Refining a helical minibinder against a cystatin domain

A tryptophan on a short helical turn is the most distinctive residue of this site, which also takes in a long helix, several strands and nearby loops. The target is a cystatin domain-containing protein from Boreoeutheria, and the binder is a 76-residue pair of helices joined by a loop. All structures and binding outcomes here come from computation, not from measurement.

Target sequence: IESYFLATVEYALHIFNVKSKDTNAYRLVSILDSQREKGEERIETLMAFSMELKLRRTRCGKFDEDIDNCPFEENPELNNTFICFFTISIDPWRTMFQLLNKTCLEGT

Starting binder sequence: QKEKEKLKKELEKKFKEFLYHLENFEEQYKKIIEEVEDVDEEKAEKYVAGLADRAAKAFKDMGEEEFKRQLKKIDQ

The two are predicted to dock like this:
């Protein structure tokens, strides 16, 4: 059941990196907050999570296979960060995610 | 007895549909990438396959568990 939340976080990262204008991938630094917005983590109901994620630029391209092991960018001119809020719904029987809301702020 | 078998057939049909969706799970990831111009298709395919694997396993595990649970409920 906790697996749906982690999978939802990974889906959110996919959206961020695909939509980003940056050539480099961002990786999760930390989950600052999360909340189940509706439903339980049960397959017979739709679920929704909201989450506040801190993301940081890495040295790898945004379509590289193993971003999770990629070093963060250390050059202070390039080490961009973002704090993003996502709300994502999950339909377990149809095995689908749907982005409901995304708001990102560039951090320091 | 006949009602139980009807319910089981409906559940099995629903689970077959779930497995069908699961087989196509990574397509939702690919659709997002299709909006990006000048993408290396081979690299994007490898990226999507690697990214989707953990999430697909989560859906599969949960779906199989729920199928078993509902099947037991029908037999009671």
């Amino acid at each position: 059941i906790e697996s749906y939340f982690l999978a939802t976080v990974e889906y959110a990262l996919h959206i961020f990196n695909v939509k980003s204008k940056d050539t480099n991938a961002y990786r999760l630094v930390s989950i600052l907050d999360s909340q189940r917005e509706k439903g339980e983590e049960r397959i017979e109901t739709l679920m929704a999570f909201s989450m506040e994620l801190k993301l940081r630029r890495t040295r790898c391209g945004k379509f590289d296979e193993d971003i999770d092991n990629c070093p963060f960018e250390e050059n202070p001119e390039l080490n961009n960060t973002f704090i993003c809020f996502f709300t994502i719904s999950i339909d377990p029987w149809r095995t689908m995610f749907q982005l409901l809301n995304k708001t990102c702020l560039e951090g320091t | 007895q006949k009602e139980k078998e009807k319910l089981k057939k409906e559940l099995e049909k629903k689970f077959k549909e779930f497995l069908y969706h699961l087989e196509n799970f990574e397509e939702q990831y690919k659709k997002i990438i299709e909006e990006v111009e000048d993408v290396d298709e081979e690299k994007a395919e490898k990226y999507v396959a690697g990214l989707a694997d953990r999430a697909a396993k989560a859906f599969k595990d949960m779906g199989e568990e729920e199928f078993k649970r509902q099947l037991k409920k029908i037999d009671q």

At the start, the binder's first helix runs from the target's W93 past T95 and F97 to H14 and V18. The second returns from the target's F63 towards Y4 and P92. Each mutant is made from the running best and compared with it, and every replacement is in the binder.

1. The H21R+Q70F mutant is predicted to bind less strongly than the running best, here the starting design. On the first helix, R21 keeps the histidine's contacts with target R94 and T95 and adds a hydrogen bond to the W93 backbone. On the second, F70 settles against target E41, R42 and I43, while binder E66 loses I43. The new contacts bring no benefit, and neither replacement can be singled out.

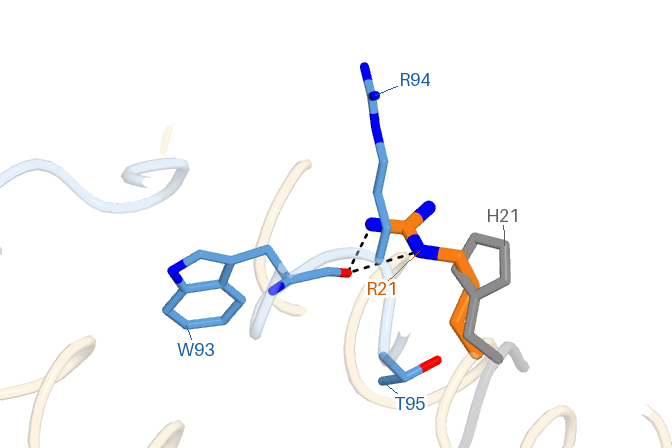
H21R beside target W93, R94 and T95, with the old side chain gray, the new one orange and target residues blue. Each close-up shows one of several predicted models, with close polar atoms joined by dashes; the discussion ignores those that don't recur across predictions.

2. A55L should bind less tightly than the running best. The second-helix alanine only grazes target A7 and F97, whereas leucine presses against both and against target E10. Binder F25 and Q28 lose their hold on F97, and Y29 its hydrogen bond to target H14, so the added bulk probably crowds the first helix.

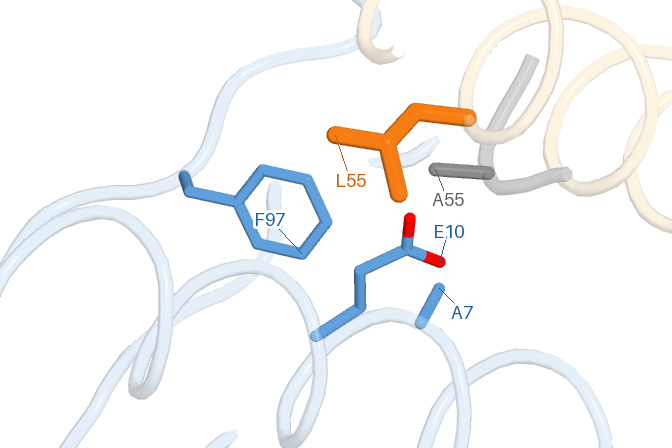
A55L with target A7, E10 and F97.

3. Set against the running best, M62E is predicted to be superior, and it is carried forward. Methionine on the second helix lies against target I1 and Y4. Glutamate keeps Y4 and hydrogen-bonds to target S3, though binder F25 loses F97 and binder E66 loses I43. A polar partner seems to suit the target's N-terminal edge.

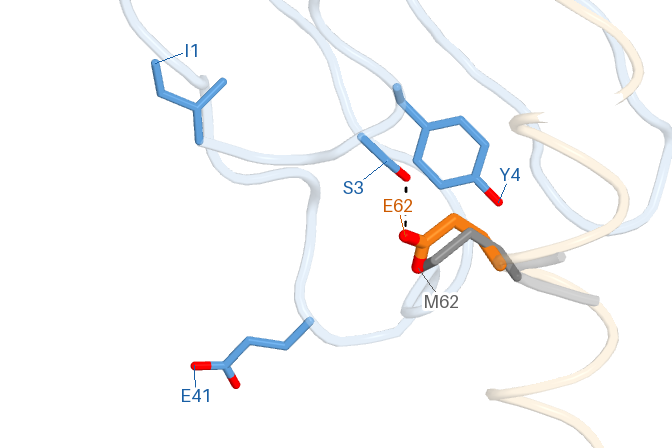
M62E with target I1, S3, Y4 and E41.

4. E34D+E66M is expected to improve binding, and the pair joins the running best. Position 34 makes no lasting target contact with either acid. E66 only brushes target W93, but methionine nestles against T45, P92 and W93. Across on the first helix, binder E10 and L11 now reach target I43, and L11 also meets W93. A flexible, nonpolar chain plausibly completes a hydrophobic cluster here, although this mutant cannot separate the two replacements.

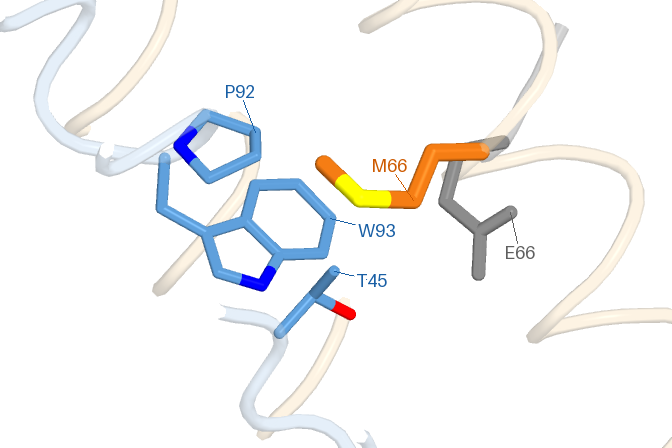
E66M with target T45, P92 and W93.

5. Y47W performs far worse than the running best in the model. Early in the second helix, tyrosine hydrogen-bonds to target H14 and rests against it and F63. Tryptophan adds target V18 but gives up that bond, and binder Y29 and I33 lose H14. The larger ring appears to displace its neighbours.

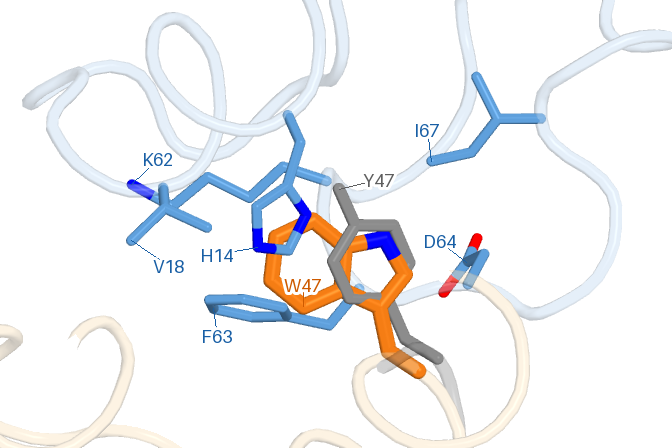
Y47W with target H14, V18, K62, F63, D64 and I67.

6. For G63S, predicted binding is far weaker than for the running best. Glycine just skims target Y4, and serine hydrogen-bonds to it. Yet binder L11, K14 and F15 lose their respective contacts with target I43, E44 and W93. Even a small side chain may disturb the seating of this end of the binder.

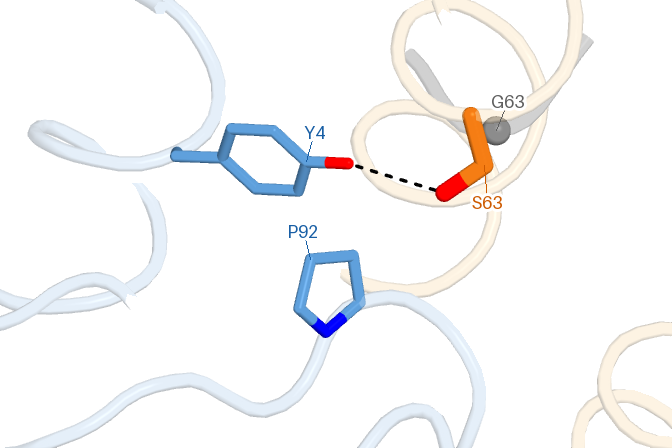
G63S with target Y4 and P92.

7. L51E+M66E should bind less tightly than the running best. Leucine, midway along the second helix, lies against target E10 and H14, while glutamate scarcely reaches that acidic E10. Returning to E66 gives up target T45 and P92, and binder L11 loses I43 and W93. Both replacements put charge where nonpolar packing was, so either could be responsible.

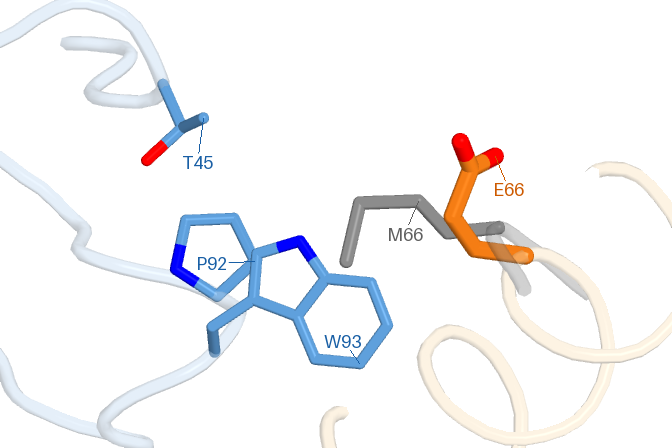
M66E with target T45, P92 and W93.

8. F59D+M66H is computed to be far inferior to the running best. Binder F59 normally sits among target Y4, I90, P92, T95 and F97, with M66 nearby against W93. The mutant has no reliable modelled position on the target, so its contacts cannot be read. Aspartate is chemically a poor fit for that hydrophobic pocket, but the histidine may share the blame.

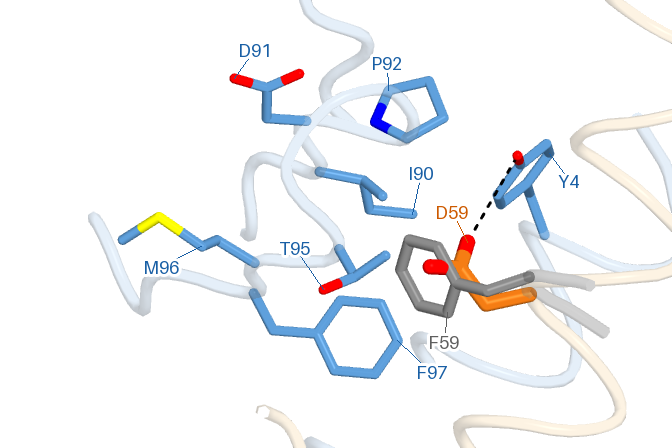
F59D with target Y4, I90, D91, P92, T95, M96 and F97.

9. M66W presumably weakens binding relative to the running best. Tryptophan keeps target W93 but trades T45 and P92 for I43 and E44, and binder E10 and L11 lose I43. Hydrophobicity alone is apparently not enough: methionine's slim chain seems to fit where a rigid ring does not.

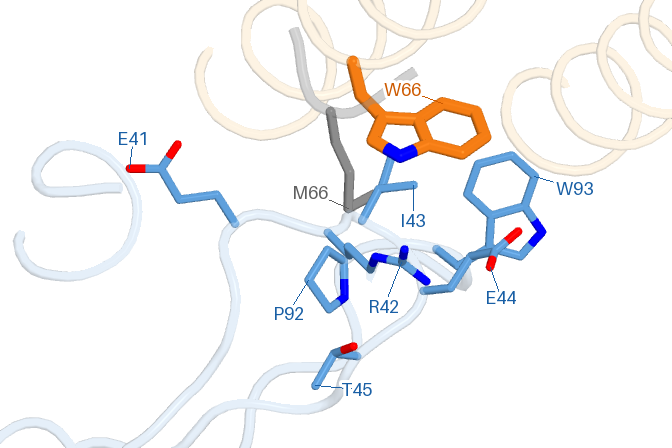
M66W with target E41, R42, I43, E44, T45, P92 and W93.

10. Y47R is predicted to outperform the running best, and it is kept. Arginine leaves target H14 and F63 to lie along I67. Meanwhile binder R54 gains a salt bridge to target D68, and binder I32 and V36 pick up target I15 and K19. Removing the ring may let both helices settle more favorably, outweighing the lost hydrogen bond.

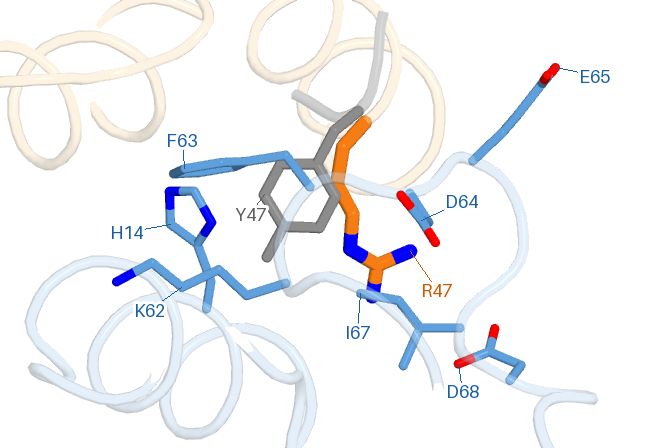
Y47R with target H14, K62, F63, D64, E65, I67 and D68.

11. The L11W mutant is modelled as binding less strongly than the running best. Leucine on the first helix spans target I43 and W93, but tryptophan holds only W93. Binder E10 and K14 also lose I43, and E10 its salt bridge to target R42. The bulky ring probably pushes that target loop away.

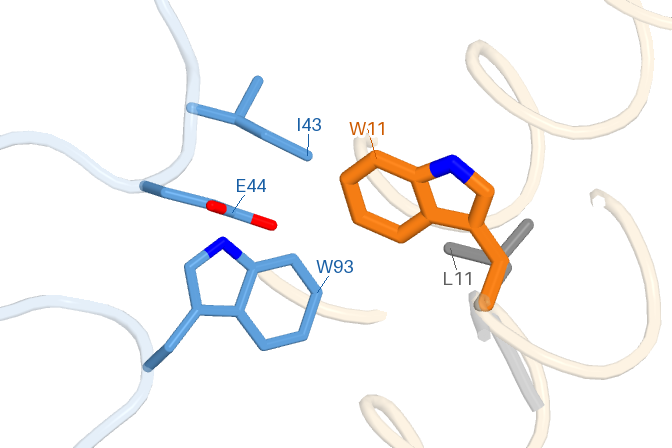
L11W with target I43, E44 and W93, the old binder laid onto the new pose.

12. R47M should bind about as well as the running best, which keeps its arginine. Methionine exchanges target I67 for H14 and F63. Positive charge therefore looks dispensable here. Taken with tyrosine and tryptophan, this suggests a preference for a long, flexible chain over an aromatic ring.

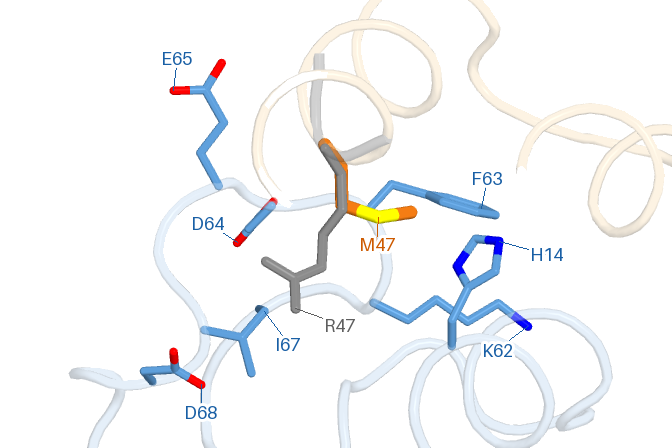
R47M with target H14, K62, F63, D64, E65, I67 and D68.

13. Compared with the running best, H21G+Q28V is predicted to be far inferior. Glycine retains the backbone hydrogen bond to target T95 but has no side chain to lay against R94 and T95. Valine touches target Y11 but cannot make glutamine's hydrogen bonds to the T95 and F97 backbone. Glycine also tends to destabilize helices, so either replacement could be costly.

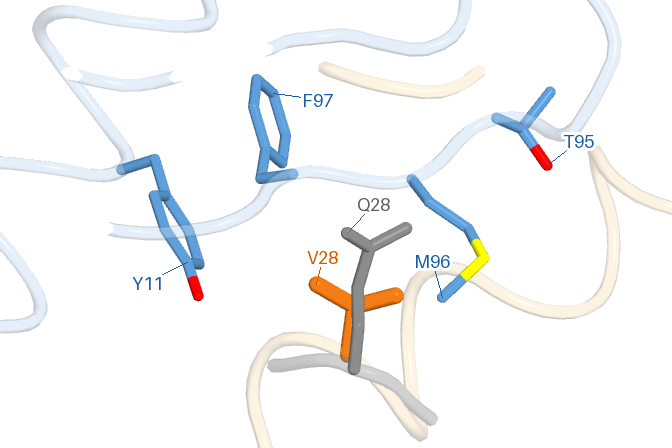
Q28V with target Y11, T95, M96 and F97.

14. L51F is expected to leave binding far poorer than in the running best. Phenylalanine keeps target E10 but swaps H14 for Y11. Binder Y29 loses its hydrogen bond to H14, and binder I32 and I33 lose target I15 and H14 respectively. As with Y47W, extra bulk seems to upset the fit around the target's histidine.

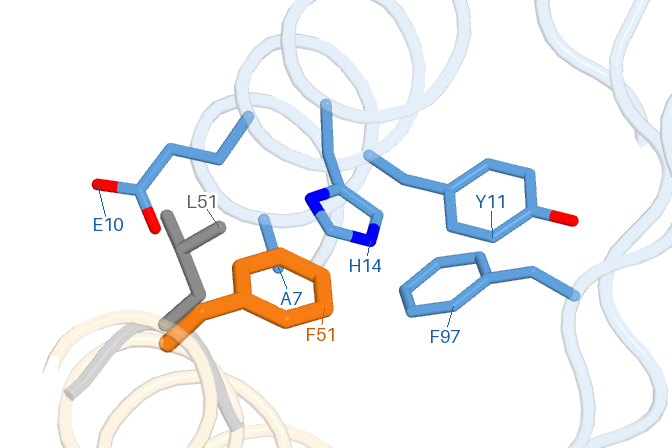
L51F with target A7, E10, Y11, H14 and F97.

15. F15L fares worse than the running best in the prediction. The first-helix phenylalanine rests against target W93, whereas leucine makes no persistent target contact. Binder E10 and L11 also lose target I43. The aromatic ring's reach probably helps hold this cluster together.

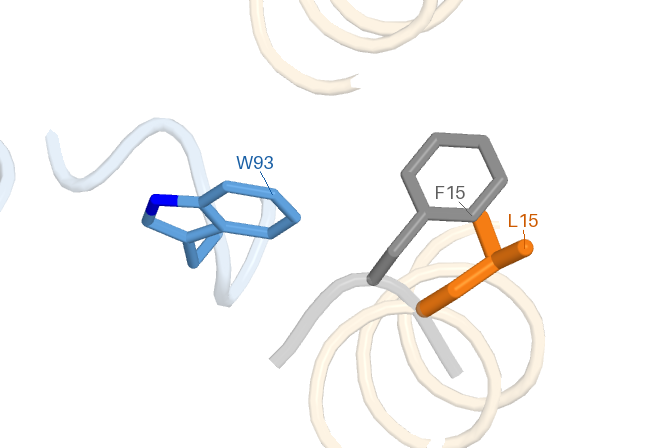
F15L with target W93.

16. Predicted binding for K43E is weaker than for the running best. Lysine, near the start of the second helix, lies against target F63 and forms a salt bridge with D64. Glutamate loses both and sets a negative charge beside D64, so repulsion is a likely cause.

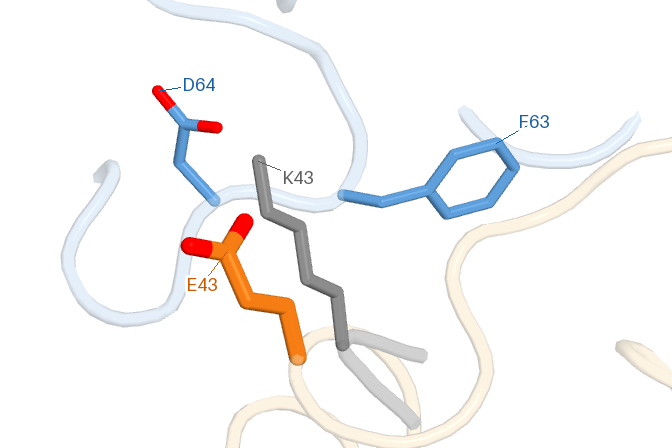
K43E with target F63 and D64.

17. R69H should bind on a par with the running best, and it is not adopted. Near the binder's C-terminus, arginine pairs with target E40 but also sits close to the positive K38. Histidine engages neither, and binder Q70 loses its hydrogen bond to E40. Attraction and repulsion may roughly cancel at this edge.

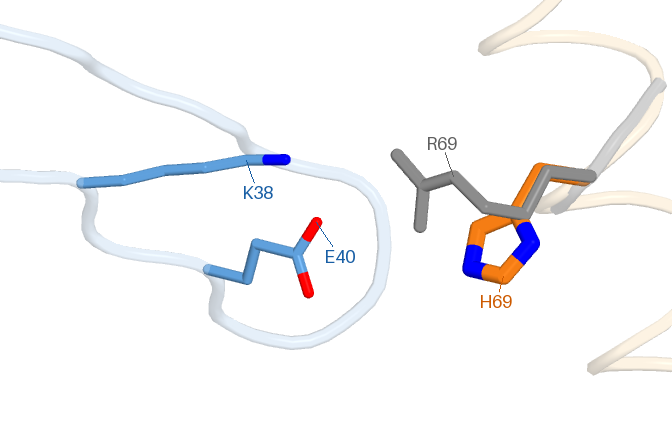
R69H with target K38 and E40.

18. Against the running best, H21N+M66E is computed to be inferior. Asparagine preserves the histidine's contacts and adds a hydrogen bond to the target's W93 backbone. E66 leaves target T45, P92 and W93 for R42 and I43, and binder E10 and L11 lose I43. That echoes the other mutants at position 66, though asparagine's own effect remains unresolved.

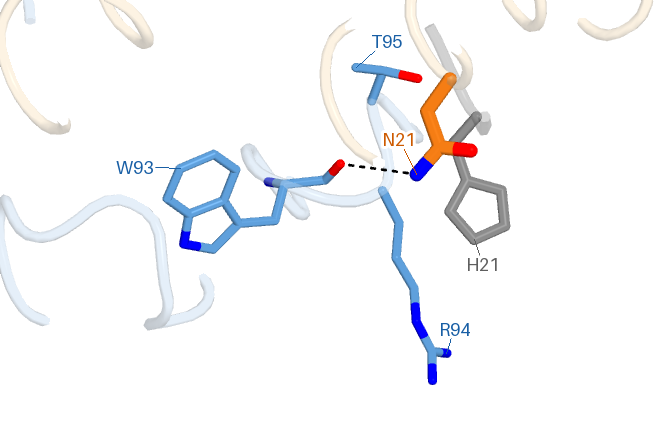
H21N with target W93, R94 and T95.

The best design overall is the one reached with mutant 10, carrying E34D+Y47R+M62E+E66M. It is predicted to bind far better than the starting design, with a confidently modelled interface.

Final binder sequence: QKEKEKLKKELEKKFKEFLYHLENFEEQYKKIIDEVEDVDEEKAEKRVAGLADRAAKAFKDEGEEMFKRQLKKIDQ

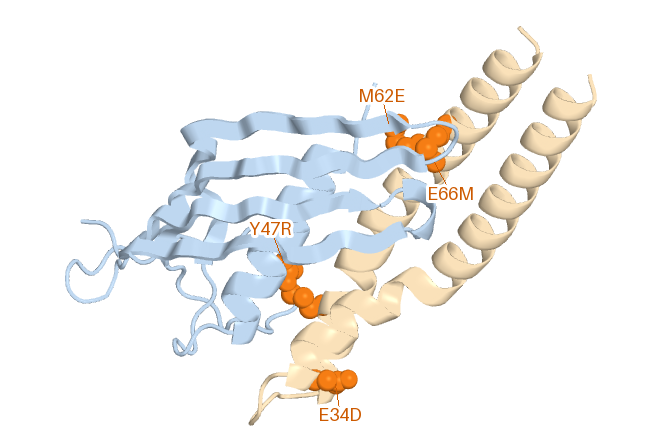
The whole final complex, with the target pale blue, the binder pale orange and side chains that differ from the start shown as orange spheres.

The predictions favor a closely fitted hydrophobic cluster around the target's W93, with leucine at binder position 11, phenylalanine at 15 and methionine at 66. Beside it, binder F59 fills the pocket by target Y4 and F97, while binder H21 and Q28 hydrogen-bond to the strand carrying T95. Those three are worth keeping, though none is tested alone. Around target H14, the models prefer leucine at binder position 51 and a flexible arginine or methionine at 47. At the edges, they favor glutamate at binder position 62 for target S3 and lysine at 43 for target D64, while 69 tolerates change.

What the predictions disfavor most consistently is added bulk: larger rings or chains at binder positions 11, 47, 51, 55 and 66, and even serine in place of G63. An acid facing target D64 is also best avoided. A new contact is a poor bargain when it costs the neighbouring residues theirs.